# Substitutions in a minibinder against a DsrE family protein

The target is a DsrE family protein from an unclassified Allobranchiibius.

Target sequence: MRIPDDQDPSVVMHLPDQTTLAAGLLSATNMRRELGQETVIEIVVQGAAVRHLCNDSDLSSTIKKTLLHGCTVAACGNSLRAQNLDPQLLIDGINVVPSAVAYVAQRQWRGAAYVRL

Starting binder: MSLEDLRRNLRRLIDQIREGPRYGAGLSFEEQAARIRRFLEDALAESDGEEAEVVRRQLAFLDRVVAEERRRQ

Folding the sequences together gives this model.
């Protein structure tokens, strides 16, 4: 994989509408193991999957560990609104972006590799 | 996880605060900062020794990021 010339390599992992967020989190862990600890891995969650990013989620502990171990997580704001979810209910540490697809495009413009799950 | 990995990971998390306002996140800068502070404080409570010191340094860095942003407003 080509590494951007002036910063750590970065990947944006796009989950456009996924019923198994846990599989996406596992994939990010596997990717980090293969690509190295300095790789920036951003997980972008879209669609109904965003409801699993809230404090009451069964995946809360796994998500917090994922954040602590260096993957960032962004929830699509449009998806949160479509799911009637208040961003204040998100697990601490999760970012909100207005639009997942726009964010993914912006990251690619800055040199991030794109991976869709 | 090495201490350098922990430092790098927490720094990346803090850096996201500066991007939120640019993307129209639905949370104010102050709300995002408070949420990140809670995350770090929980991590501090579960850490000790050298790991706790890394977390404390990141809390101090967060304070500087917040102070800098408040001056810009």
């Amino acid at each position: 994989m080509r590494i951007p010339d002036d910063q750590d390599p970065s990947v944006v992992m796009h989950l456009p509408d996924q019923t198994t967020l846990a599989a996406g989190l596992l994939s990010a862990t596997n990717m980090r193991r293969e690509l190295g600890q300095e790789t920036v891995i951003e997980i972008v969650v879209q669609g109904a999957a965003v409801r699993h990013l809230c404090n009451d989620s069964d995946l809360s502990s796994t998500i917090k560990k994922t954040l602590l171990h260096g993957c960032t997580v962004a929830a699509c704001g449009n998806s949160l609104r479509a799911q009637n979810l208040d961003p204040q209910l998100l697990i601490d540490g999760i970012n909100v972006v207005p639009s997942a697809v726009a964010y993914v495009a912006q990251r690619q413009w800055r040199g991030a590799a794109y991976v869709r799950l | 996880m090495s201490l350098e990995d922990l430092r790098r990971n927490l720094r990346r998390l803090i850096d996201q605060i500066r991007e939120g306002p640019r993307y129209g996140a639905g949370l104010s800068f102050e709300e995002q900062a408070a949420r990140i502070r809670r995350f770090l404080e929980d991590a501090l409570a579960e850490s000790d020794g050298e790991e706790a010191e890394v977390v404390r340094r990141q809390l101090a860095f967060l304070d500087r990021v917040v102070a800098e942003e408040r001056r810009r407003q």

All structures and binding changes described here are computed predictions, and none is confirmed by measurement.

## Round 1: G24W and F39R

Carrying G24W and F39R, the binder is predicted to be far weaker than the starting design, which remains the template. No reliable pose emerges. Binder Phe39, in helix 2, originally rests against target Lys64, Leu67, Leu68 and Asp92, a largely nonpolar contact that probably suits arginine poorly. The bulky tryptophan replacing a loop glycine near target Pro98 may also contribute.

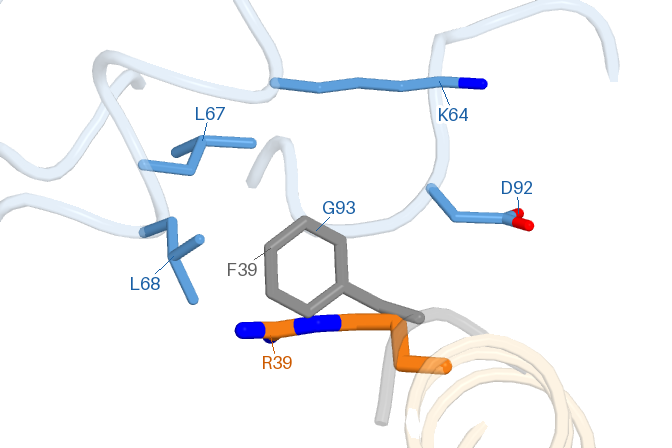
F39R overlaid on the earlier pose near target Lys64, Leu67, Leu68 and Asp92, with the old side chain gray, the new one orange and target residues blue. Here and below, any dashes link polar atoms that lie close in one sampled model; the discussion ignores those that don't recur across predictions.

## Round 2: E19P and R22W

The predicted affinity conferred by E19P and R22W exceeds that of the template, and both are carried forward. Neither original loop residue holds a steady contact, nor does Pro19. Trp22, however, lies against target Ala102, Tyr103 and Gln106, and its backbone hydrogen-bonds to target Asn95. Binder Gly24 and Ala25 gain backbone bonds to the target strand at Val96, suggesting a better-seated loop, although neither substitution is tested alone.

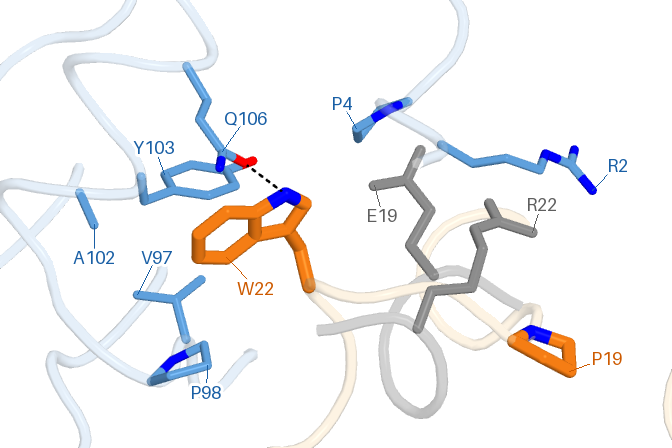
R22W and E19P, with the old binder overlaid on the new pose, near target Ala102, Tyr103 and Gln106.

## Round 3: Y23F and R35M

Against the target, the Y23F/R35M variant is predicted to perform on par with the template, which is retained. Binder Arg35, in helix 2, forms a salt bridge with target Asp92 and hydrogen bonds to the surrounding backbone. Methionine loses these but still touches target Leu90 and Asp92, so nonpolar contact may suffice here. Loop position 23 contributes little contact with either ring.

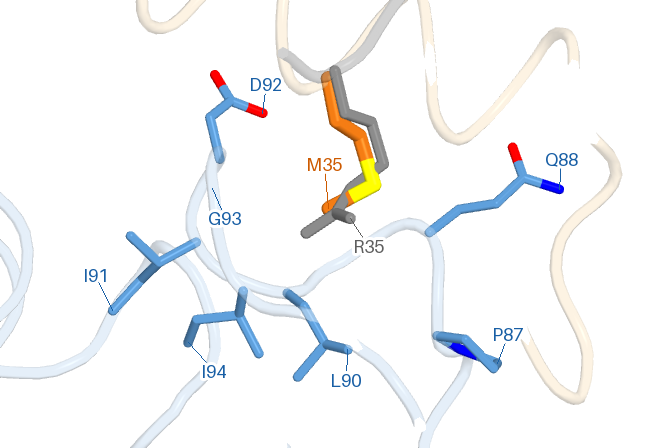
R35M near target Leu90, Ile91, Asp92 and Ile94.

## Round 4: W22R and A25P

It seems that W22R and A25P, when placed in the template, are unfavorable to predicted binding, and they are dropped. Arg22 keeps none of the tryptophan's contacts. Proline lacks an amide hydrogen, which may explain why the backbone bonds from binder positions 24 and 25 to target Val96 disappear.

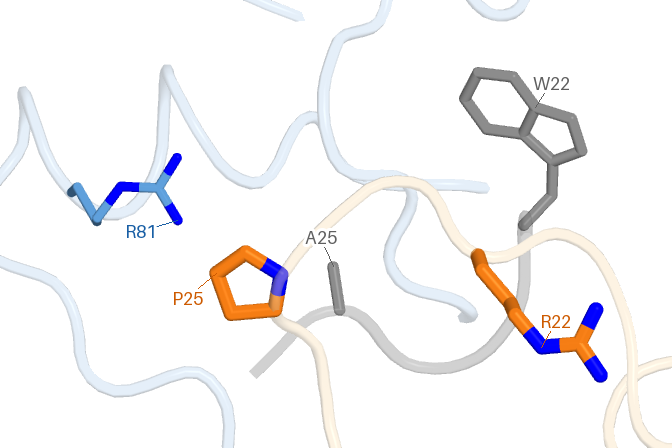
W22R and A25P, with the old binder overlaid on the new pose and target Arg81 drawn.

## Round 5: D5E, R8E, D15E and W22R

With D5E, R8E, D15E and W22R, the binder is expected to be weaker than the template, which stands. In helix 1, Glu5 preserves the contact with target Gln37, while positions 8 and 15 make little or none before or after. Arg22 only grazes target Tyr103, and the loop again loses its bonds to target Val96, the likeliest source of the decline.

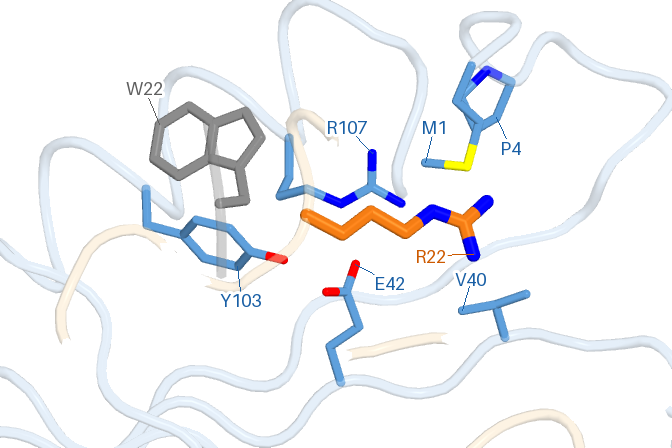
W22R, with the old binder overlaid on the new pose, near target Pro4, Tyr103 and Arg107.

## Round 6: N9P, W22E, A25E and V65Y

The computed affinity with N9P, W22E, A25E and V65Y trails the template's by a wide margin, and none is kept. Pro9 loses the asparagine's hydrogen bonds to the backbone of target Leu68 and His69, and may distort helix 1. Glu22 gives up the aromatic contacts. Glu25 gains a salt bridge with target Arg81, apparently too little compensation. Position 65, in helix 3, stays off the interface.

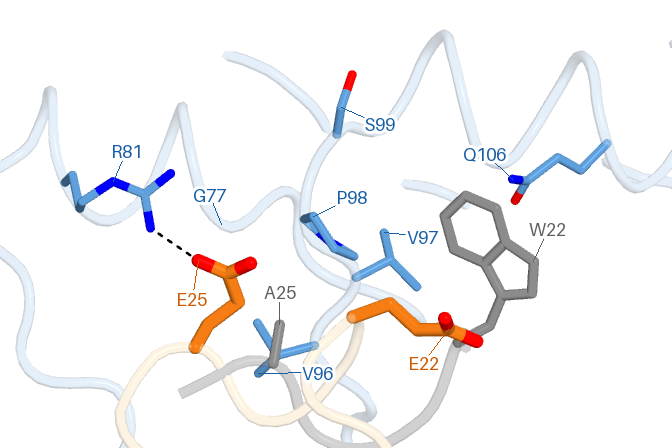
A25E and W22E near target Arg81, Val96, Pro98 and Gln106.

## Round 7: D5E, A25E, I36L and F61E

The D5E/A25E/I36L/F61E variant performs worse than the template in the prediction and is set aside. The pose shifts, Glu25 loses alanine's hold on target Val96, and Leu36 loses isoleucine's contact with target Gly93. Glu5 still meets target Gln37. Position 61 has no steady target contact, so any effect there may involve the binder's fold.

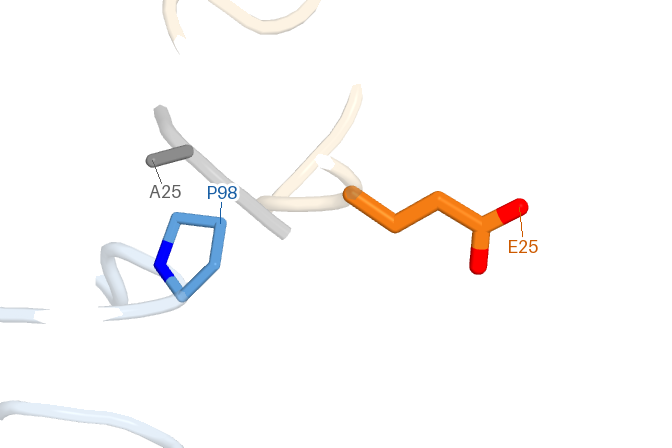
A25E, with the old binder overlaid on the new pose, near target Pro98.

## Round 8: L13K and R38E

In the model, L13K and R38E prove strongly unfavorable to binding, leaving the template unchanged. Lys13, in helix 1, trades leucine's nonpolar contact with target Gly93 for a hydrogen bond and reaches target Leu67. In helix 2, Glu38 replaces a salt bridge to target Asp92 with a like-charge encounter. Repulsion is a plausible cause, and binder Trp22 also loses contacts.

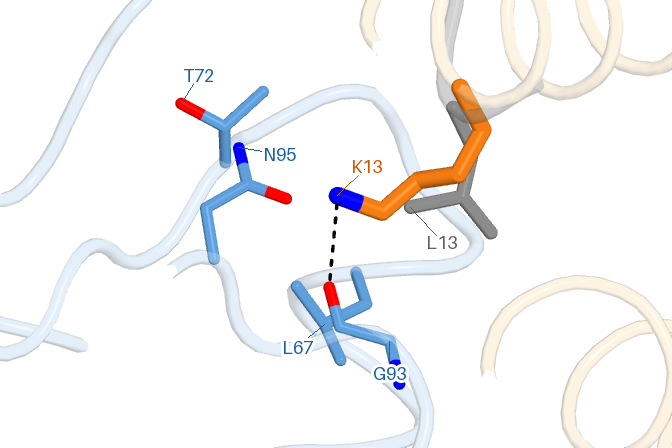
L13K near target Leu67, Thr72, Gly93 and Asn95.

## Round 9: M1H, A25F, E31K and F39D

Carrying M1H, A25F, E31K and F39D, the binder is predicted to be much weaker than the template, and all are discarded. It finds no dependable pose. In the template, binder Met1 touches target His69, Ala25 bonds to target Val96, and Glu31 bonds to target Gln88. Aspartate at 39 is a likely liability, since it would put negative charge beside the target's leucines and Asp92.

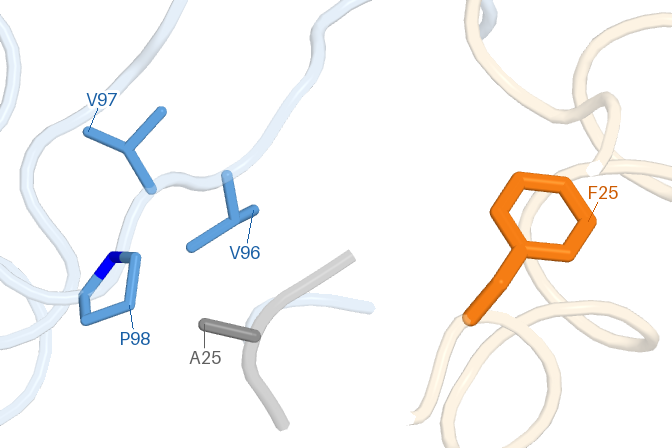
A25F overlaid on the earlier pose near target Val96, Val97 and Pro98.

## Round 10: L10Y and R12H

The modelled affinity conferred by L10Y and R12H falls far below that of the template, which is kept. Both lie in helix 1. Tyr10 contacts target Leu68 more fully than leucine does, and His12 touches target Val40. However, Arg12's salt bridge with target Asp8 is gone and binder Trp22 loses contacts, which may outweigh relief from the like charge of target Arg32.

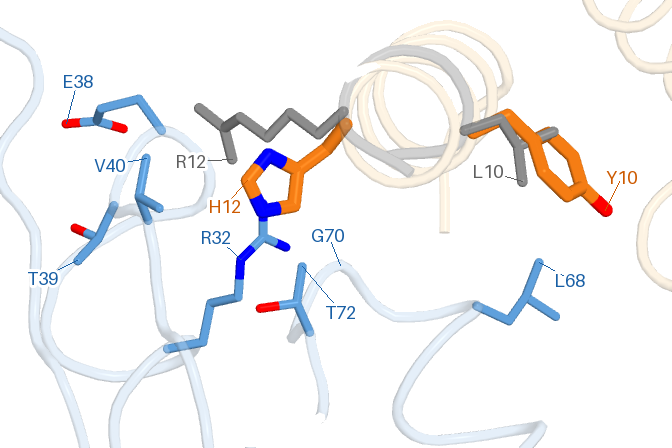
R12H and L10Y near target Arg32, Val40 and Leu68.

## Round 11: N9L and L13S

Against the target, the N9L/L13S variant is expected to perform far worse than the template and is not adopted. Its placement is uncertain. Leucine's side chain cannot reproduce binder Asn9's hydrogen bonds to the target backbone, and serine offers less surface than Leu13 to target Gly93. Either could loosen helix 1.

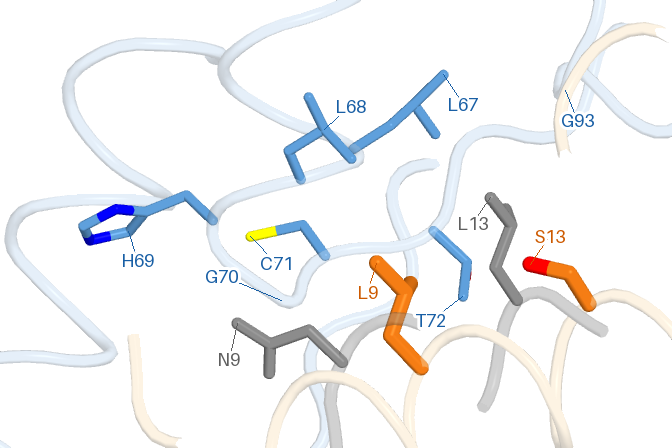
N9L and L13S near target Leu68, His69, Gly70 and Gly93.

## Round 12: R12Q, P21I, R35Y and A43F

R12Q, P21I, R35Y and A43F together appear highly unfavorable to predicted binding, so the template stays. Gln12 bonds to target Arg32 but loses the bridge to target Asp8. Tyr35 touches target Gln88 and, unlike the earlier methionine, abandons target Leu90 and Asp92. These losses may outweigh Phe43's fuller contact with target Leu68. Ile21 makes no steady contact.

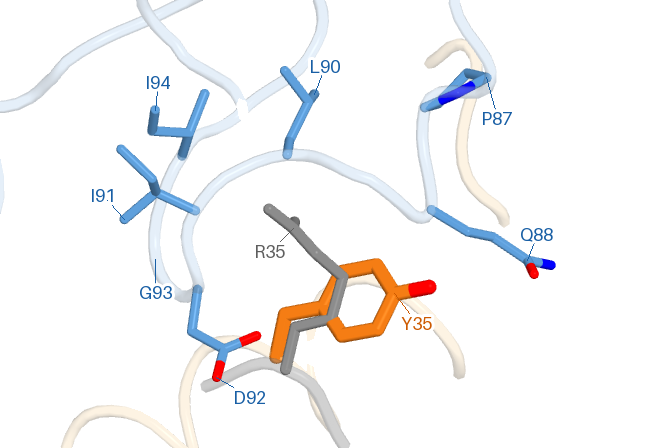
R35Y near target Gln88, Leu90 and Asp92.

## Round 13: W22F, G24L, G26E and F39R

With W22F, G24L, G26E and F39R, the binder is predicted to be far weaker, and the template is retained. No pose is reliable. The smaller ring at 22 and the loss of two flexible glycines may unsettle the binder loop beside target Asn95 and Val96. Charge also replaces Phe39 again, so the causes cannot be separated.

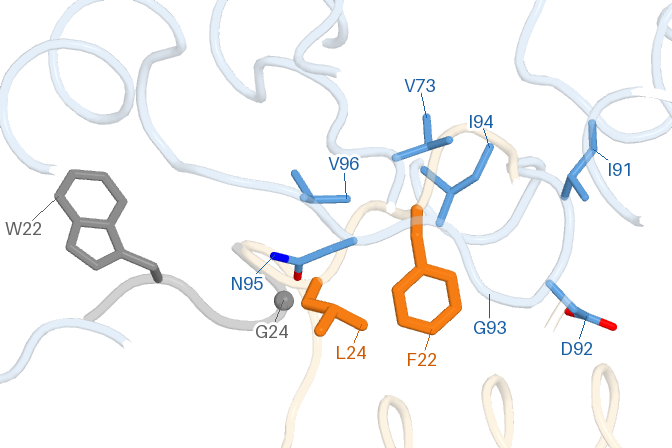
W22F and G24L overlaid on the earlier pose near target Ile94, Asn95 and Val96.

## Round 14: L6R, L13I, Q16M and Q32K

The predicted affinity with L6R, L13I, Q16M and Q32K lags far behind the template's, and the set is dropped. The binder's position is unresolved. Arg6 would bring charge to a nonpolar contact with target Leu68, while Ile13 reshapes the contact with target Gly93 and Met16 removes a hydrogen bond to it. Binder Gln32 only brushes target Ile94 and Asn95.

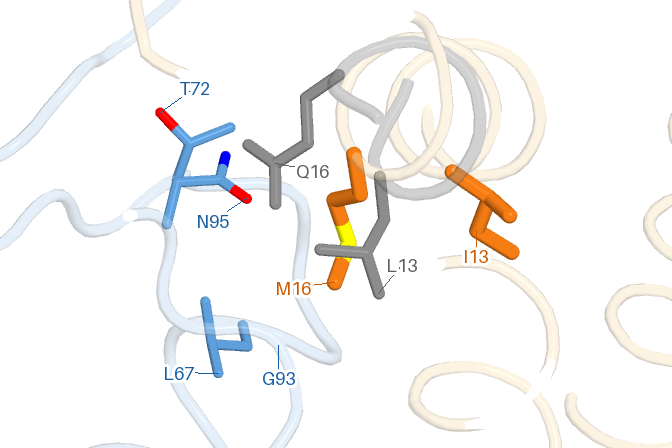
Q16M and L13I near target Leu67, Thr72, Gly93 and Asn95.

## Round 15: D15E and G20N

The D15E/G20N variant is computed to perform better than the template and replaces it. Neither position, in helix 1 and the following loop, holds a steady contact before or after, so direct contacts do not explain the gain. The pose shifts: binder Trp22 leaves its former partners for target Arg110, and binder Tyr23 settles against target Gln106 and Arg107.

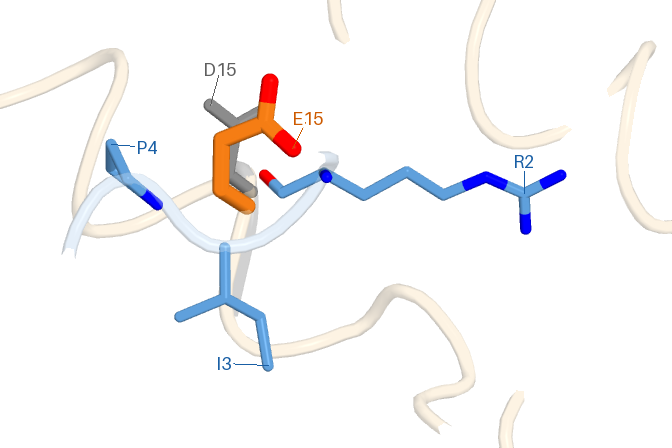
D15E near target Arg2, Ile3 and Pro4.

## Round 16: L10I, E31K, R35Y and R38Y

When placed in the new template, L10I, E31K, R35Y and R38Y seem very unfavorable to predicted binding, and none is kept. No trustworthy pose results. Binder Leu10 and Glu31 have only marginal contacts to lose, but the tyrosines remove both salt bridges to target Asp92, the more probable cause.

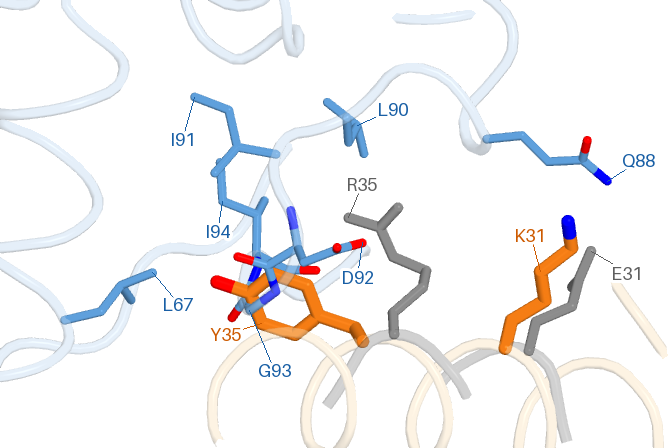
R35Y and E31K overlaid on the earlier pose near target Gln88, Leu90 and Asp92.

## Round 17: R8E, Q16N, W22R and L27F

Carrying R8E, Q16N, W22R and L27F, the binder is predicted to be stronger than the template, and all four are adopted. In the loop, Phe27 adds target Leu90 to leucine's contacts with Pro87 and Val96, plausibly covering this nonpolar patch better. Arg22 touches target Ile3 and, despite the like charge, Arg110, while its backbone bonds to target Gln106. W22R accompanies declines in rounds 4 and 5, so its effect may depend on the pose or the other substitutions. Glu8 and Asn16 make little or no contact.

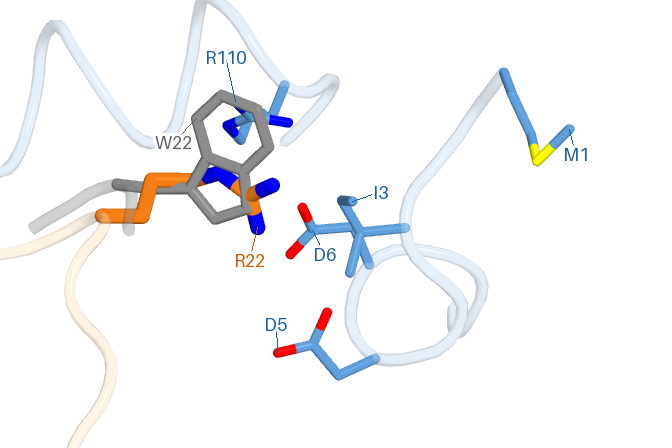
W22R near target Ile3, Asp5, Asp6 and Arg110.

## Final design and target preferences

The round 17 design is the best overall, with a confidently modelled interface and far better predicted binding than the start. It carries R8E, D15E, Q16N, E19P, G20N and L27F, with position 22 back to arginine.

Final binder: MSLEDLRENLRRLIENIRPNPRYGAGFSFEEQAARIRRFLEDALAESDGEEAEVVRRQLAFLDRVVAEERRRQ

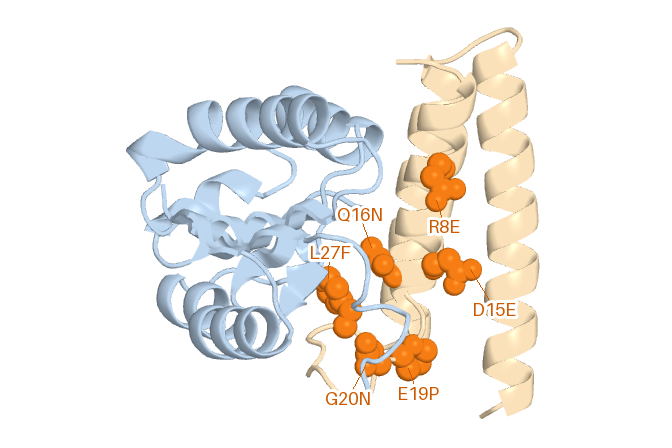
The final complex, with the target pale blue, the binder pale orange and side chains that differ from the start as orange spheres.

Because every round combines substitutions, preferences at single positions are inferences. In the binder's first helix, the predictions favor Asn9 for hydrogen bonds to the backbone of target Leu68 and His69, Arg12 for a salt bridge with target Asp8, and leucine at 13. In the second helix, they favor hydrophobic Phe39 against target Leu67 and Leu68, and positive Arg38 beside target Asp92. Position 35 accepts arginine or methionine, both flexible enough to lie along target Leu90.

In the binder loop, the predictions favor backbone pairing with target Val96, finally supplied by Gly26, along with Phe27 on the adjacent nonpolar patch and Tyr23 against target Tyr103, Gln106 and Arg107. Position 22 suits tryptophan or arginine according to context. The predictions argue against charge at 39, an acid at 38, tyrosine at 35, loss of hydrogen bonding at 9, and replacing Gly24 or Ala25 with larger residues or proline.